Mutations in an antibody Fv modelled against ribosomal protein uL22

The starting design is an antibody Fv that sits against a largely helical face of its target, the large ribosomal subunit protein uL22 from Bacteria candidate phyla. All structures and binding outcomes described here come from computation, and none has been measured.

Target sequence, possibly a single domain: MQAVAHTKYTRISSKKAVIVADLVRGMSIPEALNTLQFTPKKAARILYKLVHSATSNAISKIGETKLTEDDFIIKEIRVNGGPMIKRNQPRARGRAFLIRKRMSHITVVVETK

Starting design: VH: EVQLVESGGGLVQPGGSLRLSCAASGFTLNRRPMHWVRQAPGKGLEWVGWIIAAIGITDYADSVKGRFTISADTSKNTAYLQMNSLRAEDTAVYYCARPHPRDNYWGQGTLVTVSS VL: DIQMTQSPSSLSASVGDRVTITCRASQDIGKLLAWYQQKPGKAPKLLIYSASTLQSGVPSRFSGSGSGTDFTLTISSLQPEDFATYYCQQLNKAPWTFGQGTKVEIK

Folding the sequences together gives this model.
Amino acid sequence: MQAVAHTKYTRISSKKAVIVADLVRGMSIPEALNTLQFTPKKAARILYKLVHSATSNAISKIGETKLTEDDFIIKEIRVNGGPMIKRNQPRARGRAFLIRKRMSHITVVVETK
Amino acid sequence: EVQLVESGGGLVQPGGSLRLSCAASGFTLNRRPMHWVRQAPGKGLEWVGWIIAAIGITDYADSVKGRFTISADTSKNTAYLQMNSLRAEDTAVYYCARPHPRDNYWGQGTLVTVSS
Amino acid sequence: DIQMTQSPSSLSASVGDRVTITCRASQDIGKLLAWYQQKPGKAPKLLIYSASTLQSGVPSRFSGSGSGTDFTLTISSLQPEDFATYYCQQLNKAPWTFGQGTKVEIK
């Protein structure tokens, strides 16, 4: 049995997110959450929330009171590039400076062991 | 079956060097954070540094930056703490640890004594 | 660096007492805080992670609470095996600093 969580337009580059996704892909949920907690990357905090959400969704979907995070594994993490937000930032003398903000769409699939 | 075994501790003079090993069994350390934590006799815990070998991350406490280096040999499933320019205040029991929400994975520690 | 201050540094208590230990971070760490127990001559044991989540196998008399800068470890009814030193550790950003410890002693 699988469950999915997804986030779109997350402010992180897909390259940075993939590095952390590869770190935890295929791990049990408790270990993945623990590893992400100790990883000093923005993507790790994003993925922590997403893995937790996917697991909570899975537990709710099955509805069994005995199932816990221990019963699940990360099946899949997909990271796709999203749009880049370009933003002008005001500067002295009224000149603008272009700032690029990269985004990603991230999907986490969890399943029963 | 998960075990962490530190080794390499001993007596060393100030200014000397020593390399500690943390041999892991029952799991593959490559994708897992591995921490070094020390405790001076009668004192509290001090985080020393850590490694996640798979993504090339190391980091260190300010008290040891520039003197200590953490590395791993994934083929031997072993992490290392290279300690250079040792000082008396580096005297401690050194633990390696793998954080895990369901189990307590700490080695038993190895004593490093820095004195003349 | 994020400094972690534990209070009290030590306390004396009797079996059955409710014990409360606090940990304060010098800046907001969200819920990224762990609690450890250490007995003399032993490696530390993880009790609580993410401020309030109990480690598997840890008795339910232990609980954690807090977020931001103020955190609490509570032992609802102290047992003989709970006489130990307790440490908090922040996990918001490196260096992953510990509090100075709180020694819980027999009254």
């Amino acid at each position: 049995m699988q469950a999915v969580a997804h986030t779109k337009y997350t402010r992180i580059s897909s390259k940075k997110a993939v590095i952390v996704a590869d770190l935890v892909r295929g791990m049990s949920i408790p270990e993945a959450l623990n590893t992400l907690q100790f990883t000093p990357k923005k993507a790790a905090r994003i993925l922590y929330k997403l893995v937790h959400s996917a697991t909570s969704n899975a537990i709710s979907k099955i509805g069994e009171t005995k199932l816990t995070e221990d019963d699940f594994i990360i099946k899949e993490i997909r990271v796709n590039g999203g749009p880049m937000i370009k933003r002008n930032q005001p500067r002295a003398r009224g000149r603008a400076f272009l700032i690029r903000k990269r985004m990603s769409h991230i999907t986490v699939v969890v399943e029963t062991k | 079956e998960v075990q962490l075994v530190e080794s390499g501790g001993g007596l060393v003079q100030p200014g000397g060097s020593l390399r500690l090993s943390c041999a892991a069994s029952g799991f593959t350390l490559n994708r897992r954070p591995m921490h070094w934590v020390r405790q001076a006799p009668g004192k509290g815990l001090e985080w020393v540094g850590w490694i996640i070998a798979a993504i090339g991350i190391t980091d260190y406490a300010d008290s040891v930056k520039g003197r200590f280096t953490i590395s791993a040999d994934t083929s031997k499933n072993t992490a290392y703490l290279q300690m250079n320019s040792l000082r008396a205040e580096d005297t401690a029991v050194y633990y390696c640890a793998r954080p895990h929400p369901r189990d307590n994975y700490w080695g038993q520690g190895t004593l490093v004594t820095v004195s003349s | 660096d994020i400094q972690m201050t534990q209070s009290p540094s030590s306390l004396s208590a009797s079996v059955g007492d409710r014990v409360t230990i606090t940990c304060r971070a010098s800046q907001d760490i969200g819920k990224l805080l762990a609690w450890y127990q250490q007995k003399p001559g032993k490696a530390p044991k993880l009790l609580i992670y993410s401020a309030s989540t109990l480690q598997s196998g840890v008795p339910s008399r232990f609980s954690g609470s807090g977020s931001g800068t103020d955190f609490t470890l509570t032992i609802s009814s102290l047992q003989p095996e709970d006489f130990a030193t307790y440490y908090c550790q922040q996990l918001n950003k490196a260096p992953w600093t510990f509090g100075q410890g709180t020694k819980v002693e027999i009254k």

Numbering is sequential along each chain, rather than by an antibody convention. The heavy chain makes most of the initial contacts. Heavy Arg31 hydrogen-bonds to the target backbone at Leu23 and Arg25, beside heavy Ile52 and Ile55, which rest on Leu23. Heavy Arg32 and Arg98 form salt bridges with target Glu31, and heavy Arg102 with target Glu69 and Asp70. Target Phe38 lies among heavy Pro33, Trp50 and Pro99 and light Leu91 and Trp96. Each design is compared with the template, the best design so far, and its mutations are kept only if it improves on that template.

The first design carries light Leu32Ala, and its predicted binding is essentially unchanged. The leucine, in CDR-L1, only grazes target Gln37, and alanine makes no lasting contact, so there seems to be little to lose.

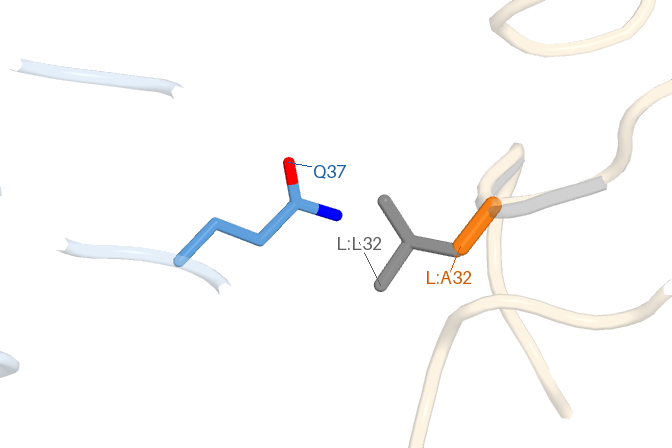
Light Leu32Ala near target Gln37, with the old binder laid onto the new pose; in the close-ups, old side chains are gray, new ones orange and target residues blue. Here and below, any dashes link polar atoms that lie close in one sampled model; only those that persist from model to model count as bonds in the text.

With heavy Pro33Leu and Ile52Gly together, the Fv is predicted to bind far more weakly. In the template, the proline lies against target Thr35 and Phe38, and the isoleucine against Leu23 and Thr39. The mutant cannot be placed reliably, and either added bulk at 33 or lost bulk at 52 could be responsible.

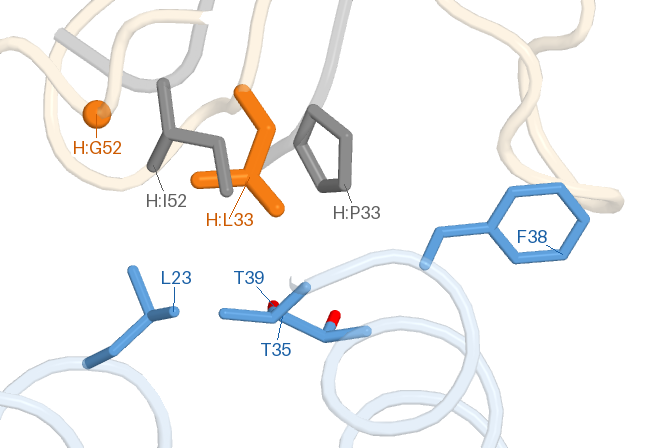
Heavy Pro33Leu and Ile52Gly with target Leu23, Thr35, Phe38 and Thr39.

Heavy Arg31Ile combined with Arg102Tyr is greatly inferior by the score. Isoleucine cannot supply the arginine's hydrogen bonds to the target backbone, and tyrosine cannot form salt bridges with target Glu69 and Asp70. No dependable pose emerges, and the two effects cannot be separated here.

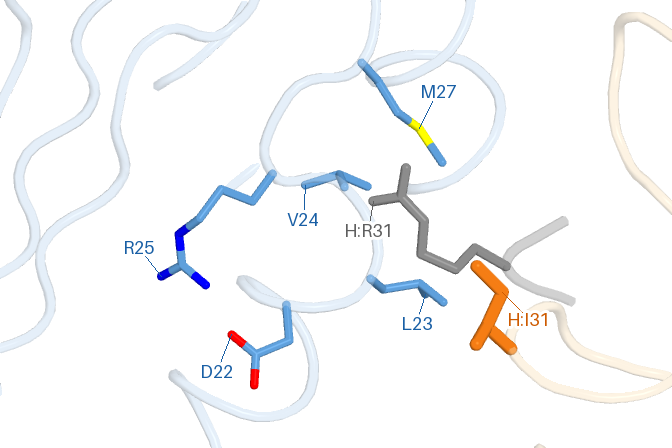
Heavy Arg31Ile beside target residues Asp22 to Arg25 and Met27.

Light Tyr49Phe leaves the score about level. Neither ring at this framework position touches the target consistently, so the hydroxyl appears dispensable in this template.

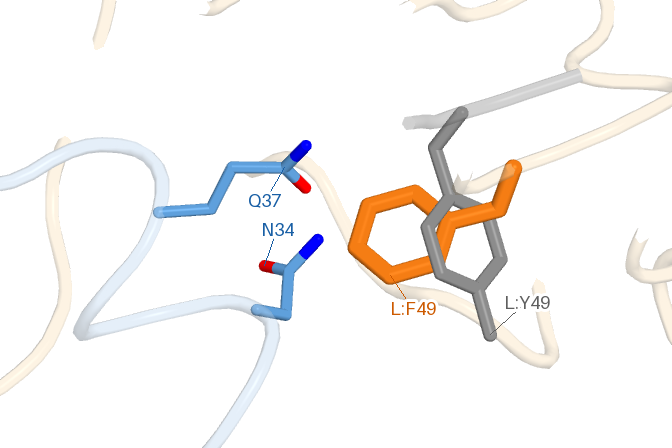
Light Tyr49Phe near target Asn34 and Gln37.

A design with heavy Ala54Trp and Ile57Gln, both in CDR-H2, is predicted to bind much more weakly. The alanine only brushes target Leu23, and the isoleucine lies against target Lys41. Tryptophan may be too large, or glutamine too polar, but the mutant's placement is too uncertain to tell.

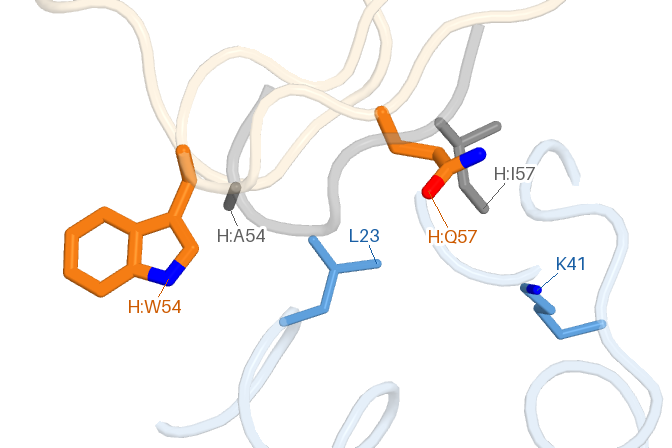
Heavy Ala54Trp and Ile57Gln laid onto the earlier pose, with target Leu23 and Lys41.

Heavy Pro33Asp paired with Pro99Leu is inferior by the score. Both prolines contact target Phe38 in the template, and the mutant has no trustworthy pose. A charge beside the aromatic ring could be costly, as could a change in loop shape from losing either proline.

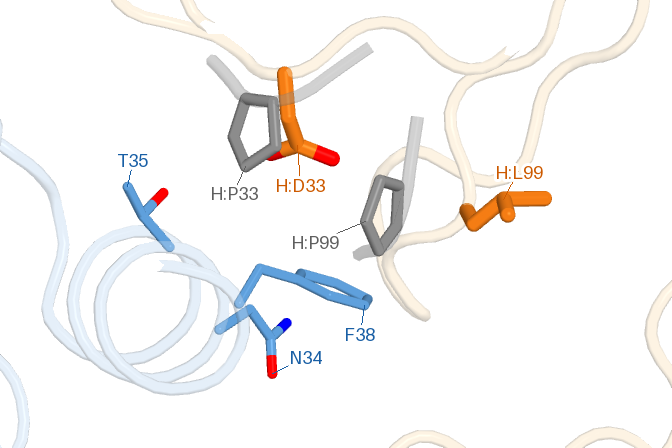
Heavy Pro33Asp and Pro99Leu with target Asn34, Thr35 and Phe38.

On its own, heavy Ile52Asn gives a design predicted to bind far more weakly. Its pose is unresolved, but a polar amide is probably a poor substitute for the branched hydrocarbon that covers target Leu23 and Thr39. The earlier glycine design also lacks this nonpolar surface.

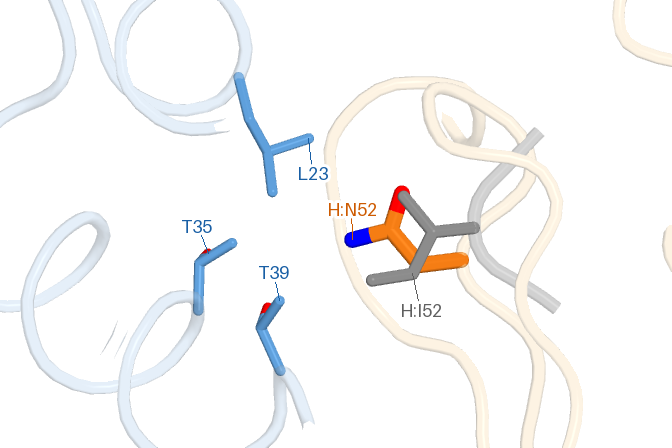
Heavy Ile52Asn with target Leu23, Thr35 and Thr39.

Heavy Asn104Leu, in CDR-H3, is predicted to bind more tightly. Asparagine makes no stable contact, whereas leucine reaches target Phe38, plausibly completing the hydrophobic pocket around the ring. The wider interface also shifts. Heavy His35 gains a hydrogen bond to the Phe38 backbone and contact with target Pro40, while heavy Arg98 loses its salt bridge and heavy Pro101 leaves target Pro30 and Asn34. This design becomes the template.

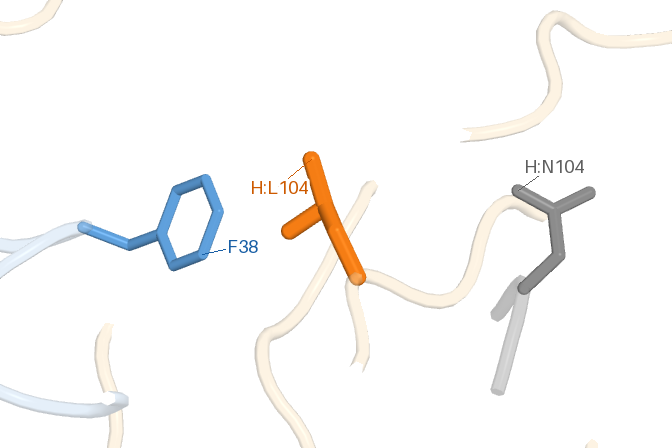
Heavy Asn104Leu beside target Phe38, with the old binder laid onto the new pose.

At the same position, heavy Leu104Gly is far inferior by the score. The contact with target Phe38 disappears, along with the heavy His35 contacts to Phe38 and Pro40. With asparagine and glycine both falling short of leucine, a sizeable nonpolar side chain seems to support this arrangement.

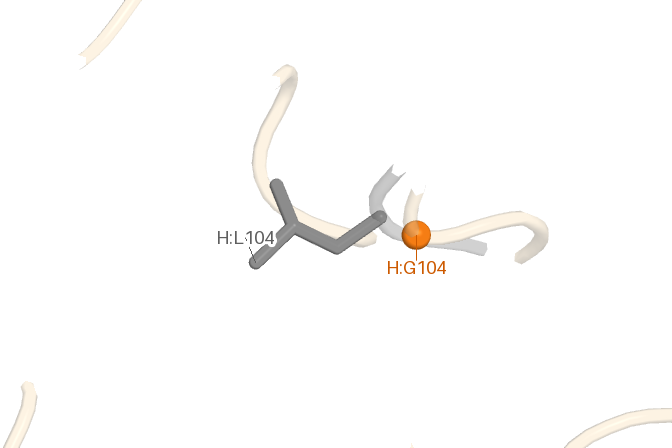
Heavy Leu104Gly, with the old binder laid onto the new pose and no target residue near enough to draw.

Introducing heavy Arg32Asn and His100Ser makes no appreciable difference to predicted binding. Position 32 exchanges a salt bridge with target Glu31 for a hydrogen bond to target Thr35. Position 100 still bonds to target Asn34 through its own backbone, which serine offers as readily as histidine.

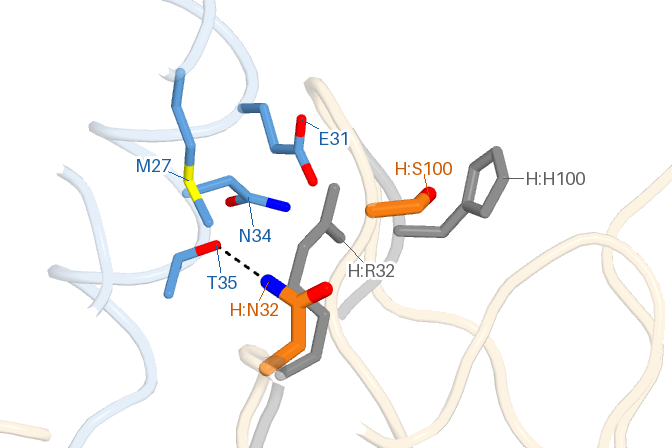
Heavy Arg32Asn and His100Ser with target Met27, Glu31, Asn34 and Thr35.

The heavy Arg31Val design is predicted to bind much more weakly. Valine fits against target Leu23 and Met27, but the hydrogen bonds to the Leu23 and Arg25 backbone are gone. Nonpolar contact apparently cannot replace the long arginine's hydrogen-bond donors, which may also explain the earlier design containing isoleucine here.

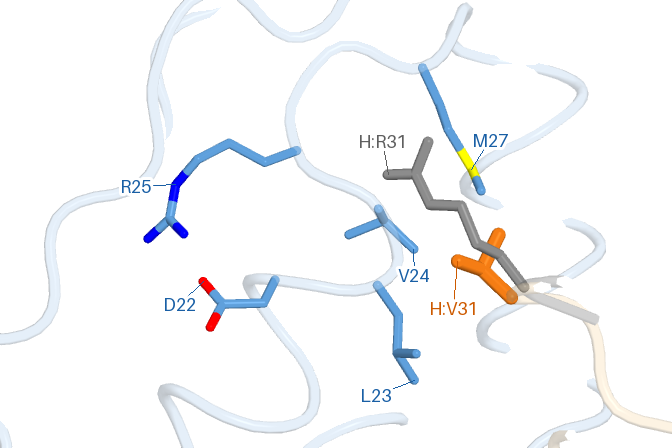
Heavy Arg31Val beside target residues Asp22 to Arg25 and Met27.

By the score, heavy Pro99Phe is greatly inferior. Proline sits against target Asn34 and Phe38, yet the larger phenylalanine hardly reaches either, and heavy His35 loses its hold on target Phe38 and Pro40. The ring probably disturbs the local fit.

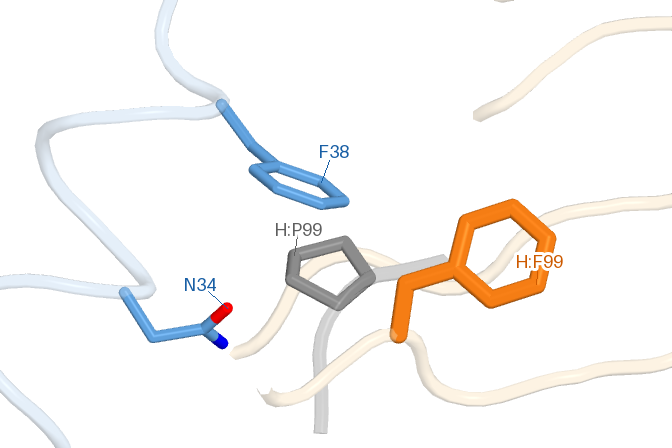
Heavy Pro99Phe with target Asn34 and Phe38.

With light Leu32Phe, the Fv is predicted to bind more tightly. Leucine in this template contacts only target Arg45, whereas phenylalanine also reaches Tyr48 and Lys49, and the light Leu91 backbone gains a hydrogen bond to Arg45. A flat ring can lie against both a tyrosine and the long stems of basic side chains, which may contribute. The mutation joins the template.

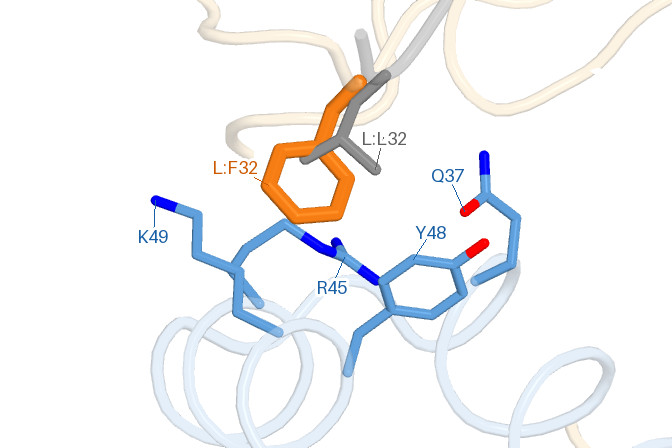
Light Leu32Phe with target Gln37, Arg45, Tyr48 and Lys49.

Heavy Pro99Gln is predicted to bind far more weakly. Glutamine forms hydrogen bonds to target Asn34 and Thr35 but gives up Phe38, while heavy Arg32 loses Thr35 and heavy Arg31 loses target Met27. Since every replacement tried accompanies a loss, proline's compact shape and rigid backbone probably matter more than added polar bonds.

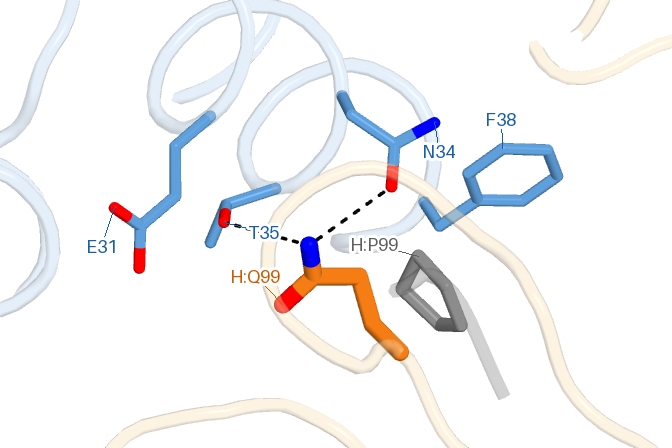
Heavy Pro99Gln with target Glu31, Asn34, Thr35 and Phe38.

Light Phe32Glu is roughly equal to the template by the score. Glutamate keeps contact with target Arg45 but not with Tyr48 or Lys49. The contacts do not explain this tolerance, although attraction to the basic patch might compensate. Phenylalanine stays, but an aromatic ring does not appear essential.

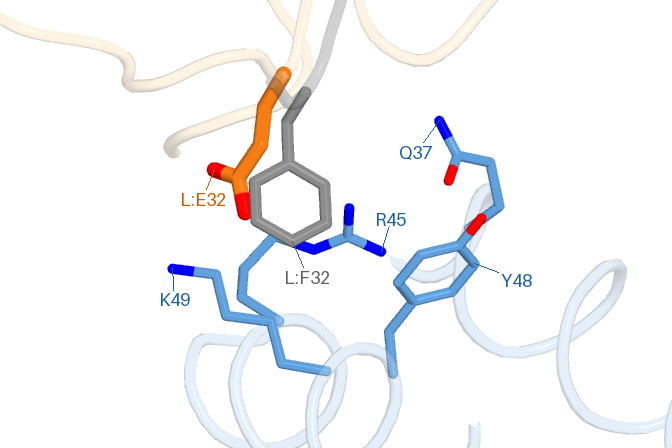
Light Phe32Glu with target Gln37, Arg45, Tyr48 and Lys49.

The combination of heavy Pro101Asn and light Ser50Ile is superior by the score. Position 101 trades contact with target Glu31 for a glancing touch on Asn34. In CDR-L2, isoleucine replaces serine's hydrogen bonds to target Gln37 and Tyr48 with packing against the same residues. Nonpolar burial or a more flexible CDR-H3 could help, but neither mutation is tested alone. Both are carried forward.

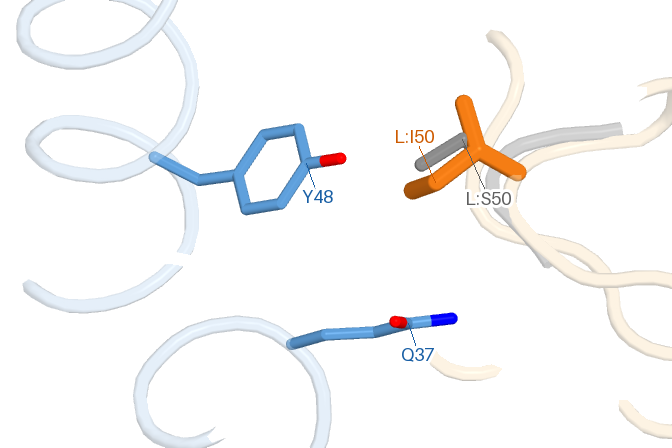
Light Ser50Ile with target Gln37 and Tyr48.

Predicted binding holds steady with heavy Arg102His. Histidine retains contact with target Pro30 but loses the salt bridge to Asp70, suggesting that this charge pair contributes little in the present template.

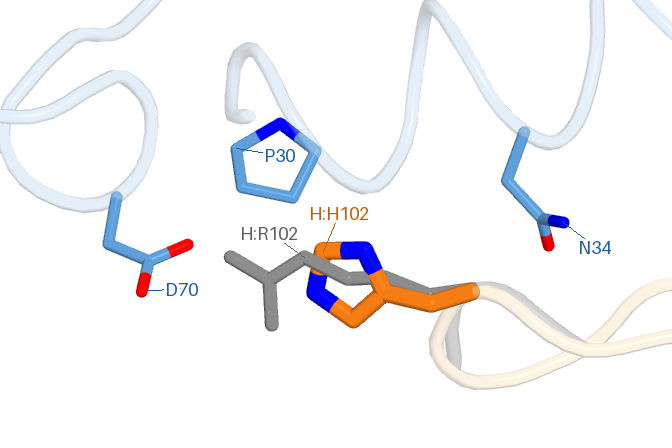
Heavy Arg102His with target Pro30, Asn34 and Asp70.

Heavy Ile55Met likewise scores about the same as the template. Isoleucine by now scarcely meets target Ile19, while the longer methionine contacts both Ile19 and Leu23. The extra contact brings no evident gain, perhaps because it is offset by the cost of ordering a flexible side chain.

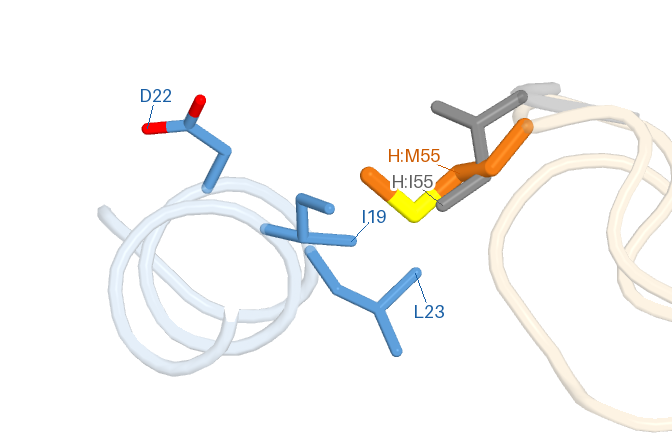
Heavy Ile55Met with target Ile19, Asp22 and Leu23.

The best design overall carries heavy Pro101Asn and Asn104Leu with light Leu32Phe and Ser50Ile. It is predicted to bind far more tightly than the starting design, and its interface is modelled with confidence.

Final design: VH: EVQLVESGGGLVQPGGSLRLSCAASGFTLNRRPMHWVRQAPGKGLEWVGWIIAAIGITDYADSVKGRFTISADTSKNTAYLQMNSLRAEDTAVYYCARPHNRDLYWGQGTLVTVSS VL: DIQMTQSPSSLSASVGDRVTITCRASQDIGKFLAWYQQKPGKAPKLLIYIASTLQSGVPSRFSGSGSGTDFTLTISSLQPEDFATYYCQQLNKAPWTFGQGTKVEIK

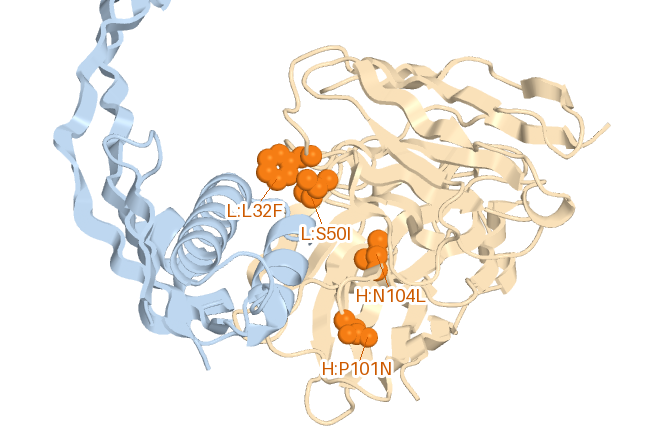
The final complex, with the target pale blue, the binder pale orange and side chains that differ from the start shown as orange spheres.

The predictions favor a binder that encloses target Phe38 in nonpolar side chains, here heavy Pro33, Pro99 and Leu104 with light Leu91 and Trp96, while heavy His35 bonds to its backbone and heavy Trp50 covers target Thr39 to Lys41. Proline is preferred at heavy 99 and leucine at heavy 104. Around target Leu23, they favor both a hydrophobic partner, heavy Ile52, and a long hydrogen-bond donor, heavy Arg31, that reaches the backbone.

On the light chain, phenylalanine at 32 suits target Arg45, Tyr48 and Lys49, although glutamate scores similarly. Isoleucine at light 50 is favored jointly with asparagine at heavy 101. The salt bridges from heavy 32 and 102 appear replaceable, and extra reach at heavy 55 offers little. The changes to avoid, by these predictions, are a nonpolar residue at heavy 31, a polar one at heavy 52, a large or polar replacement for heavy Pro99, and removal of the side chain at heavy 104. Changes at heavy 33, 54 and 57 also warrant caution, though their predicted losses appear only in paired mutations.